Student: The target is FMP46, a putative mitochondrial redox protein from Saccharomycetaceae. Its sequence is: MSMFRTLQRQPRTISLFTHDLENSRPCLSILEYLKSHTTNRFDLELSTKFPTLDQVHYMNAINPMILRAQIPHLTKIMKLKSYDPLFGSQLSDCVTKGFWNKEAPLWVDWEKKALGTDLQSIKELLEKD

The starting design is a 91-residue minibinder: SIRIVLEGLSIDKWEDEYGDSGLLISVIDENGNRHVFFFIRSGDKVYYFIPRLDKRYLLSKKDIEDAKETARRLLKRFGEDIIEFVFSFLD

Computed backbone of the complex, before any changes:
């Protein structure tokens, strides 16, 4: 089996990107929903770090309107070098600097090519399973 | 950047200012199953990208042949122009 075919065998993973794991009620509501629905369906990953440049390009291709609302100055950010210190930096710092919208987290279903910022959108995704 | 959208198919291609380009394909097969592929080209090298891991995996000649075979199978109903577009990225 070639490496390409092996790489297609990724487990379903949903990541939740948030600047605040403890005090953001929108984040907590999404997190609790994901935790209660993860068994035998997907792996759940939490991140408090700004996505990498390659990940930003991927997310932008999924839904540029949602991503632009979540990441102010997205067009300029996508022109940065991949090693720019913004990529992989703490989201709490990104909020302070104006590069991350504190009003909502960002969930990403990597294998289903989907993303969103609220509880209703993740419920709709998982109900289509 | 180029975006192709048909019923059951989405292809996105973009280029950065440093000459790297990306190709993201999402296709629903005859059984309703979604397949998603993300390729990155840098110069003469083509990588398969796993977004969750933020990892580029360099594709060998055999890997490229397998990717082309897979693309032809999944994209057949969308026409030869679509297949040629994808193949041109992988060549």
């Amino acid at each position: 089996m070639s490496m390409f075919r092996t790489l297609q065998r990724q487990p379903r993973t949903i990541s939740l990107f948030t600047h605040d794991l403890e005090n953001s009620r929108p984040c907590l509501s999404i997190l609790e929903y994901l935790k209660s629905h993860t068994t035998n369906r997907f792996d759940l990953e939490l991140s408090t770090k700004f996505p990498t440049l390659d990940q930003v390009h991927y997310m932008n291709a999924i839904n540029p309107m949602i991503l632009r609302a979540q990441i102010p100055h997205l067009t300029k950010i996508m022109k940065l070098k991949s090693y720019d210190p913004l990529f992989g930096s703490q989201l709490s710092d990104c909020v302070t600097k104006g590069f991350w919208n504190k009003e909502a987290p960002l969930w990403v279903d990597w294998e289903k090519k989907a993303l969103g910022t609220d509880l209703q959108s993740i419920k709709e995704l998982l109900e289509k399973d | 950047s180029i975006r192709i959208v048909l019923e059951g198919l989405s292809i996105d291609k973009w280029e950065d200012e440093y000459g790297d380009s990306g190709l993201l394909i999402s296709v629903i097969d005859e059984n309703g199953n979604r397949h998603v592929f993300f390729f990155i080209r840098s110069g003469d090298k083509v990588y398969y990208f796993i977004p969750r891991l933020d990892k580029r995996y360099l594709l060998s000649k055999k890997d490229i042949e397998d990717a082309k075979e897979t693309a032809r199978r999944l994209l057949k109903r969308f026409g030869e122009d679509i297949i040629e577009f994808v193949f041109s990225f992988l060549d």

Where does it sit on the target?

Tutor: Its strands, loops and a helix cover a site formed by the target's N-terminal helix, the helix carrying Asp54, His57 and Tyr58, and nearby Trp110 and Lys113. All structures and binding effects here are computed predictions, not measurements.

Student: Suppose a candidate changes binder Arg52 to Gln and Ala71 to Leu. What happens to binding?

Tutor: Predicted binding increases, so this becomes the incumbent, the best design so far and the base for further substitutions. In its loop, Gln52 still rests against target Thr13 and Trp110, but gives up arginine's hydrogen bond to Thr13 and salt bridge to Glu45. Helix position 71 has no lasting target contact either way. These contacts don't explain the gain, and this candidate cannot separate the two substitutions.

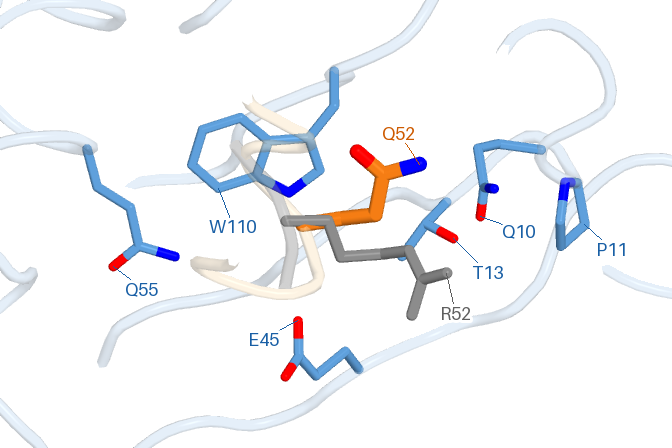
Arg52 to Gln, with the old side chain gray, the new one orange, and target residues including Thr13, Glu45 and Trp110 blue. Throughout, dashed lines are the polar contacts of just the one model drawn; a bond that most other predictions lack is treated as absent in the text.

Student: Does Val36 to Phe with Asp63 to Ala strengthen predicted binding?

Tutor: No, predicted binding stays about the same, and the incumbent stands. The larger strand residue Phe36 adds target Ala61 and Ile62 to its contacts with Tyr58 and Lys113. On the binder helix, Ala63 loses the hydrogen bonds to the backbone of target Met3 and Phe4. A gain and a loss may cancel.

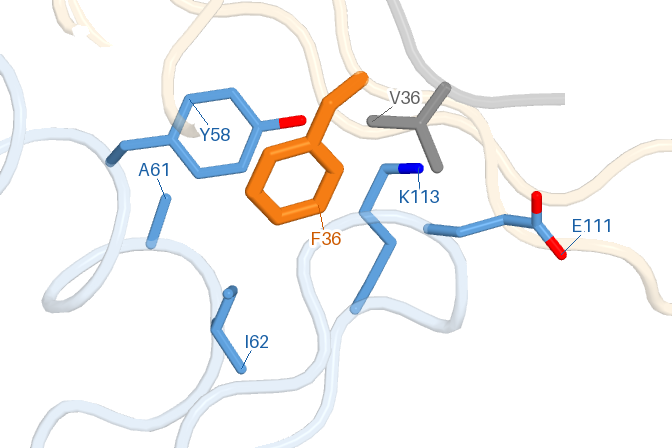
Val36 to Phe, with target Tyr58, Ala61, Ile62 and Lys113.

Student: What is the expected effect of Asp63 to Lys?

Tutor: It is expected to diminish binding. Lysine touches target Met3 but loses those same backbone hydrogen bonds. Since the alanine candidate holds level without them, either Phe36 compensates there, or a positive charge is especially unwelcome at the start of the target helix.

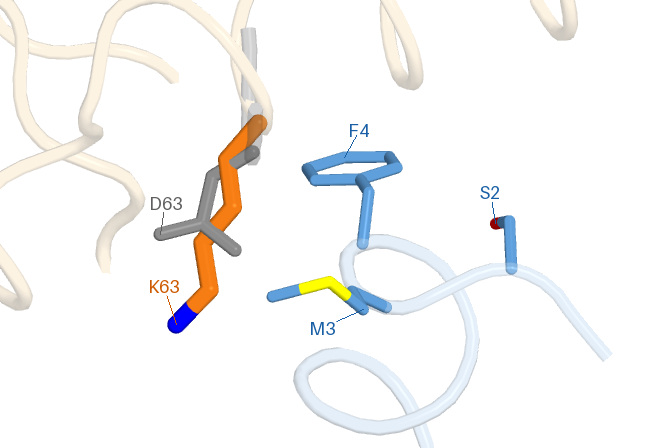
Asp63 to Lys, with target Ser2, Met3 and Phe4.

Student: Is Leu24 to Lys with Ile50 to Ser harmful or helpful?

Tutor: Very harmful, according to the prediction. Both are strand positions. Leu24 lies against target Tyr58 and Lys113, whereas lysine only grazes Ala61 and Ile62. Ile50 sits against target Leu7 and Gln10, and serine holds neither. Lost hydrophobic packing is a likely cause, though either substitution could dominate.

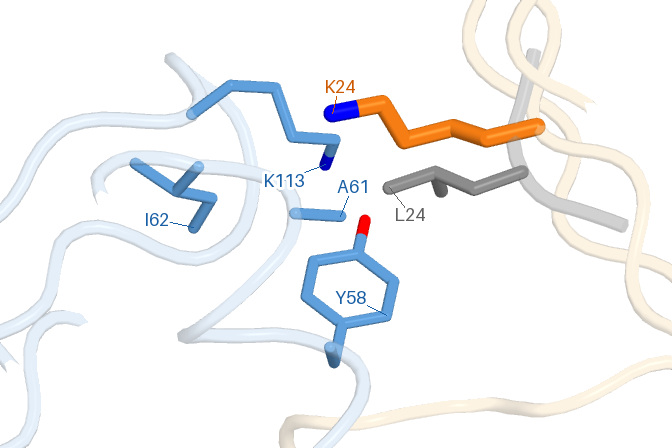
Leu24 to Lys, with target Tyr58, Ala61, Ile62 and Lys113.

Student: In what direction, if any, would Phe38 to Tyr move binding?

Tutor: No direction; predicted binding stays put, so phenylalanine remains. Either ring on this strand meets target Tyr58, and the added hydroxyl finds no evident partner. Elsewhere, binder Trp14 loses its hydrogen bond to target His57.

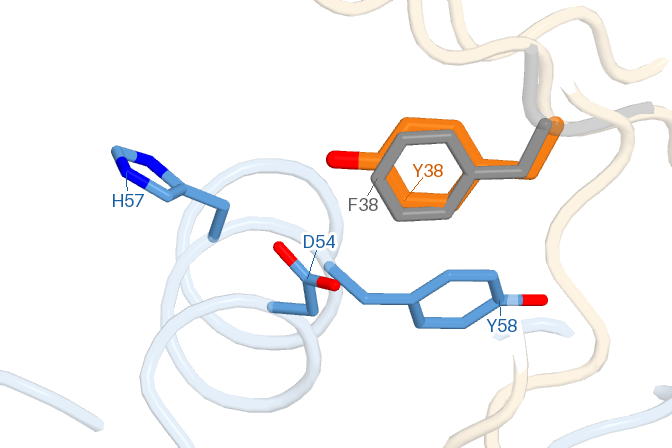
Phe38 to Tyr, with target Asp54, His57 and Tyr58.

Student: Is a candidate with Ser26 to Thr and Ile50 to Gln predicted to bind less well than the incumbent?

Tutor: Yes, far weaker binding is predicted. Yet both strand residues keep their contacts and add hydrogen bonds, Thr26 to target Lys113 and Gln50 to the backbone of target Leu7. The contacts alone don't explain the drop. Perhaps burying a polar amide at position 50 costs more than its bond repays, although Thr26 cannot be cleared.

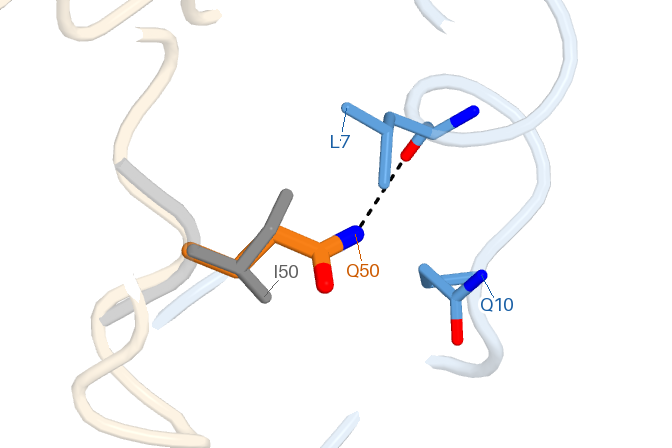
Ile50 to Gln, with target Leu7 and Gln10.

Student: If Lys62 to Gln is introduced, what happens to binding?

Tutor: Modelled binding stays put, and the incumbent is unchanged. Lys62, on the binder helix, only brushes target Ser2, and glutamine makes no persistent contact, so little seems to be at stake.

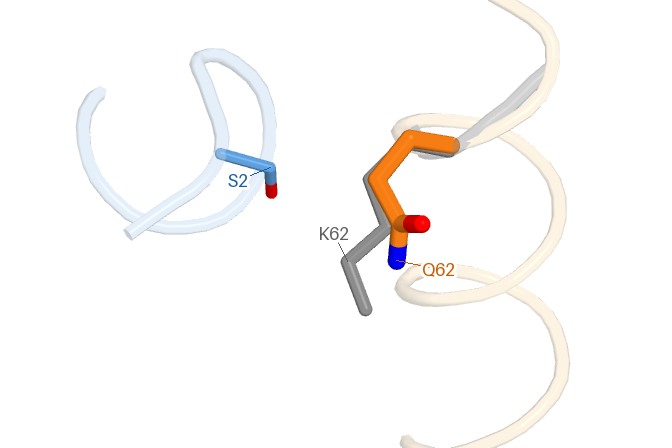
Lys62 to Gln, with target Ser2.

Student: Is Glu17 to Pro expected to strengthen binding?

Tutor: No, computed binding stays about the same, and proline is not kept. Both residues touch target Lys79 from a loop, though neighbouring binder Tyr18 loses its hydrogen bond to that lysine's backbone. The negative charge appears dispensable.

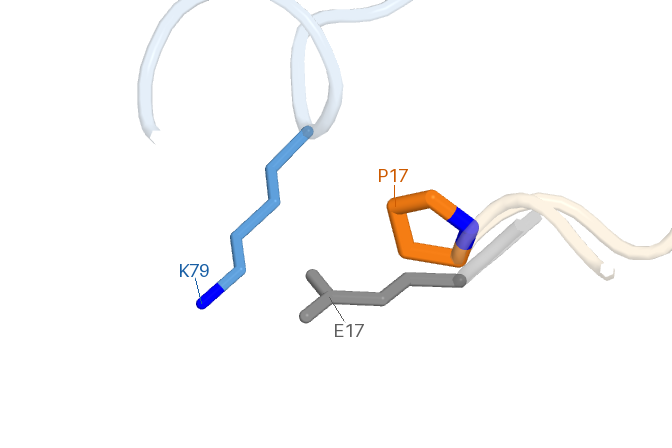
Glu17 to Pro, with target Lys79.

Student: What effect is expected from Ile40 to Val with Asp66 to Leu?

Tutor: They are expected to diminish binding. The shorter strand residue Val40 no longer reaches target Asp54. On the helix, Asp66 hydrogen-bonds to target Ser2 and forms a salt bridge with Arg5, while leucine merely rests against Phe4 and Arg5. Losing those polar links plausibly hurts, but the two effects aren't separated.

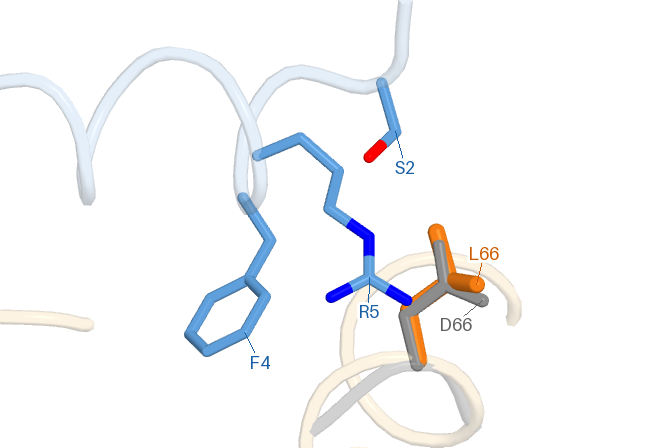
Asp66 to Leu, with target Ser2, Phe4 and Arg5.

Student: Is Trp14 to Tyr with Gln52 to Arg harmful or helpful?

Tutor: Harmful, the prediction suggests. Strand residue Tyr14 stays against target His57 without tryptophan's hydrogen bond. Arg52 regains the salt bridge with target Glu45 and hydrogen-bonds to Gln10. These additions look favorable, so the contacts leave the cause unclear.

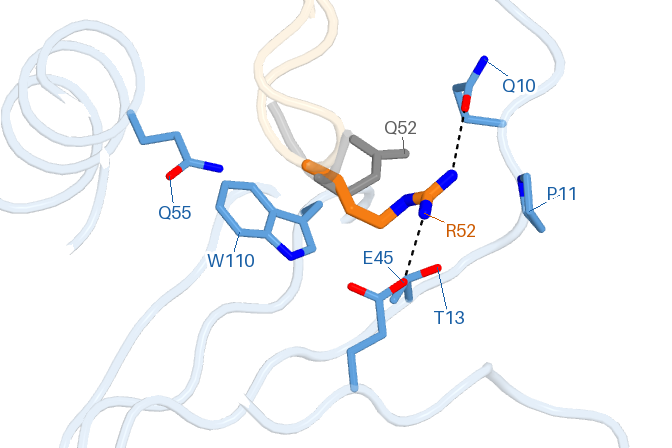
Gln52 to Arg, with target Gln10, Thr13, Glu45 and Trp110.

Student: Which way, if any, would Leu53 to Ala move binding?

Tutor: Neither way in the prediction, so the incumbent stays. This loop leucine only skims target Gln10, and losing so faint a contact seems to cost little.

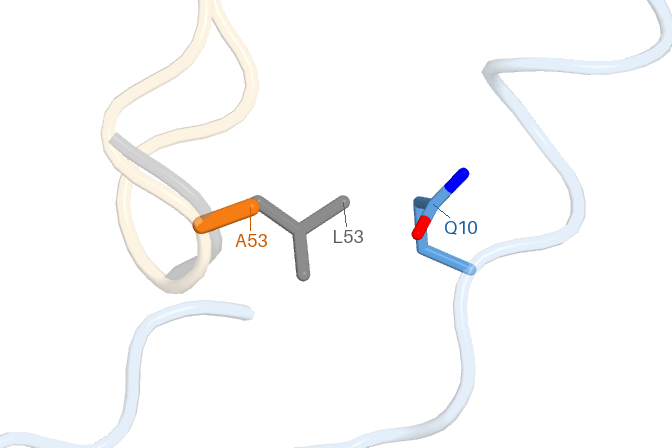
Leu53 to Ala, with target Gln10.

Student: Is weaker binding expected from Ile50 to Thr with Ala67 to Leu?

Tutor: Yes, much weaker binding is predicted. Thr50 loses target Gln10 and hardly reaches Leu7. Helix residue Leu67 still touches target Phe4, but binder Phe39 loses its contact with that ring, and binder Asp63 loses its hydrogen bonds to the target backbone. Crowding by leucine and poorer packing by threonine may both contribute.

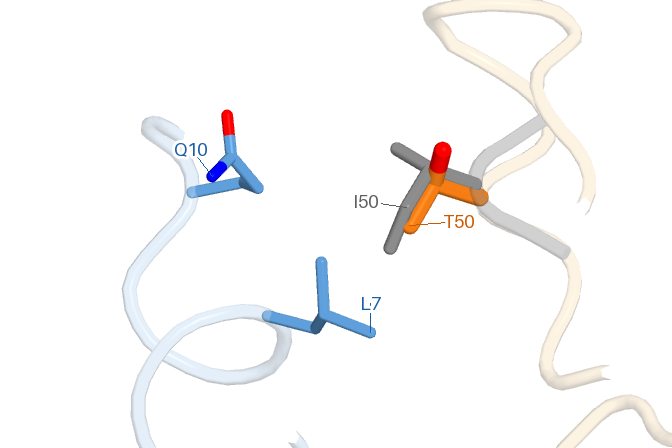
Ile50 to Thr, with target Leu7 and Gln10.

Student: Suppose the substitution is Pro51 to Leu. What happens?

Tutor: Predicted binding decreases sharply. This loop proline nestles against target Tyr58 and Trp110 while its backbone hydrogen-bonds to Gln55. The leucine candidate cannot be placed reliably on the target, so its contacts are unknown. Proline's compact, rigid ring probably shapes the loop to fit.

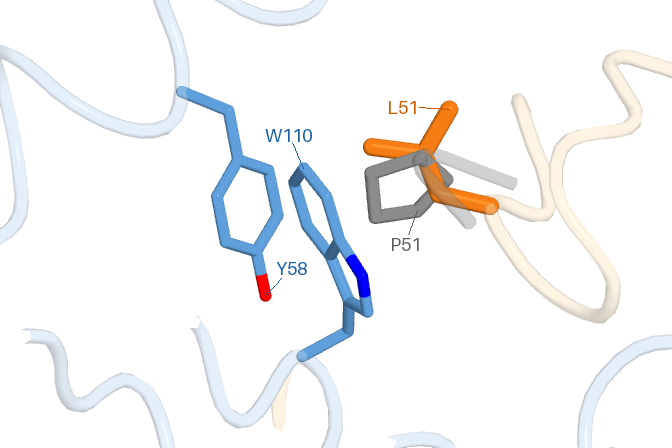
Pro51 to Leu, laid onto the earlier design's pose, with target Tyr58 and Trp110.

Student: Does Trp14 to Tyr alone strengthen modelled binding?

Tutor: Yes, it strengthens predicted binding, and this candidate becomes the incumbent. Tyr14 keeps the packing against target His57 but not the hydrogen bond. Binder Tyr18 trades a hydrogen bond to target Lys79 for one to Lys81, and binder Leu24 gains target His57 and Ala61, so the smaller ring may let its neighbours settle. The earlier pairing differs only by Arg52, which identifies arginine as the liability there.

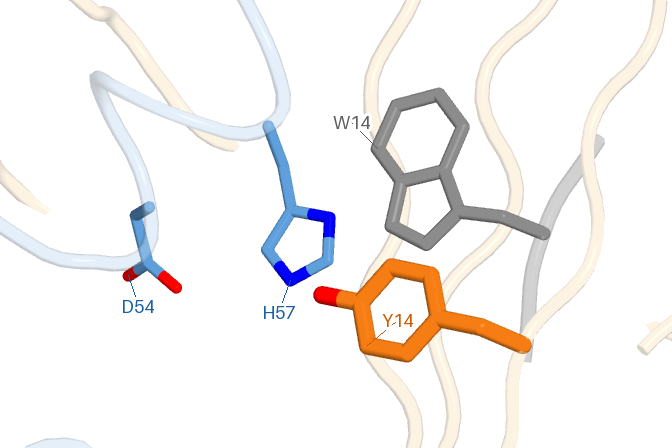
Trp14 to Tyr, with target Asp54 and His57.

Student: What is the expected effect of Arg56 to Gly?

Tutor: It is expected to diminish binding greatly. Arg56 forms a salt bridge with target Asp54, and glycine has no side chain to offer. Glycine's flexibility may also loosen the strand, so charge need not be the whole explanation.

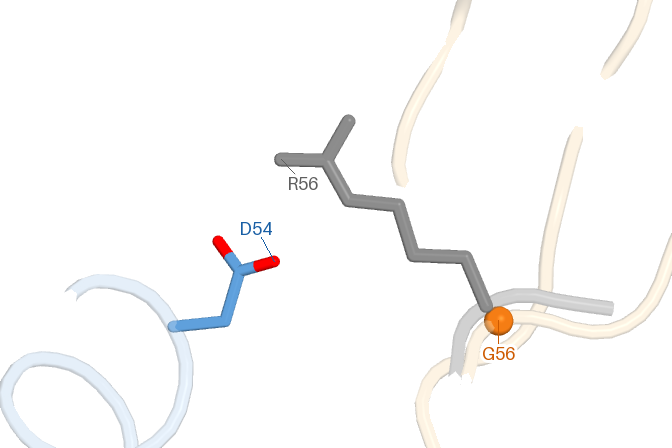
Arg56 to Gly, with target Asp54.

Student: Is Ile40 to Arg with Gln52 to Arg harmful or helpful?

Tutor: Harmful, as modelled. Arg40 turns a marginal contact with target Asp54 into a salt bridge. Arg52 bridges to target Glu45 and keeps Thr13 and Trp110, but loses Gln10. The decline fits the earlier Arg52 result, leaving Arg40's share unknown. Salt bridges may fail to repay the cost of stripping water from their charges.

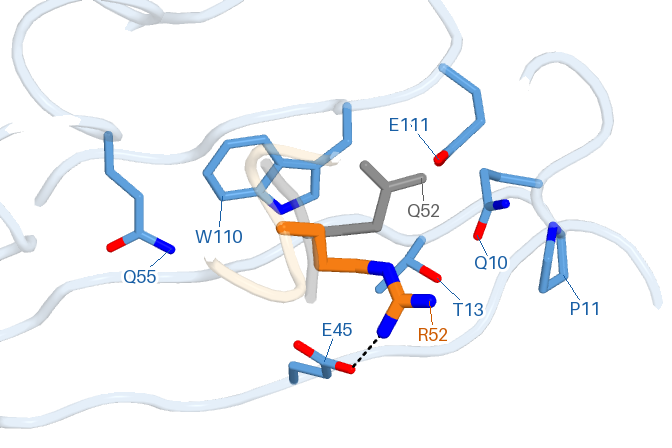
Gln52 to Arg, with target Gln10, Thr13, Glu45 and Trp110.

Student: In what direction, if any, would Phe49 to Ile move binding?

Tutor: Downward, in the prediction. Strand residue Phe49 spans target Asp54 and Gln55, whereas isoleucine reaches only Asp54. Binder Tyr18 also loses its hydrogen bond to target Lys81. A broad ring probably covers this surface better than a branched chain.

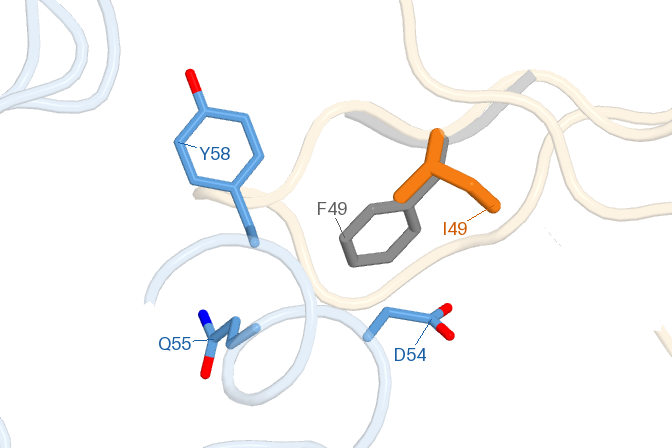
Phe49 to Ile, with target Asp54, Gln55 and Tyr58.

Student: Which design is best overall?

Tutor: The incumbent carrying Trp14 to Tyr, Arg52 to Gln and Ala71 to Leu. It is predicted to bind far better than the start, with a confidently modelled interface. Its sequence is: SIRIVLEGLSIDKYEDEYGDSGLLISVIDENGNRHVFFFIRSGDKVYYFIPQLDKRYLLSKKDIEDAKETLRRLLKRFGEDIIEFVFSFLD

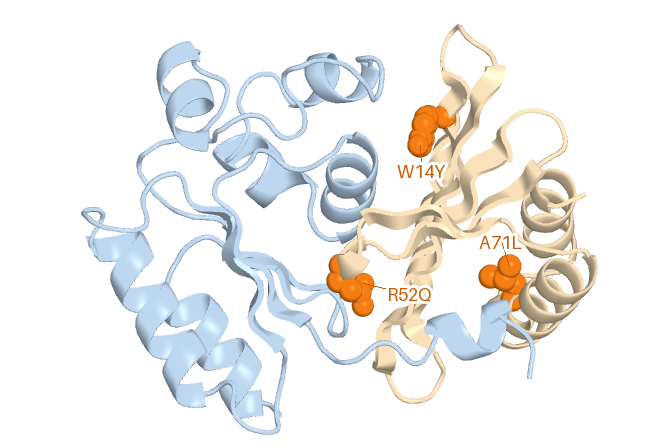
The final complex, with the target pale blue, the binder pale orange, and the substituted Tyr14, Gln52 and Leu71 as orange spheres.

Student: So what does this target want from a binder?

Tutor: The predictions favor a closely fitting, nonpolar stretch at binder positions 49 to 51: an aromatic ring over target Asp54 and Gln55, isoleucine against Leu7 and Gln10, and proline against Tyr58 and Trp110. Every candidate with a polar residue at 50 fares far worse, although each carries a second substitution.

Around that stretch, they favor binder Arg56 opposite target Asp54, and probably aspartates at 63 and 66 facing the target's N-terminal backbone and Arg5. Tyrosine is preferred to tryptophan at 14, and neutral glutamine to arginine at 52, while Leu71's own contribution is unresolved. Binder Phe37, Phe39 and Tyr48 gather around target Phe4, but no substitution tests them.

The predictions argue against lysine at 63, leucine at 51 and glycine at 56, and, less certainly, against charge at 24 or bulk at 67. Binder positions 17, 38, 53 and 62 tolerate the substitutions tried without benefit. Overall, they favor preserving snug packing and the polar links at 56, 63 and 66 over simply adding hydrogen bonds or salt bridges.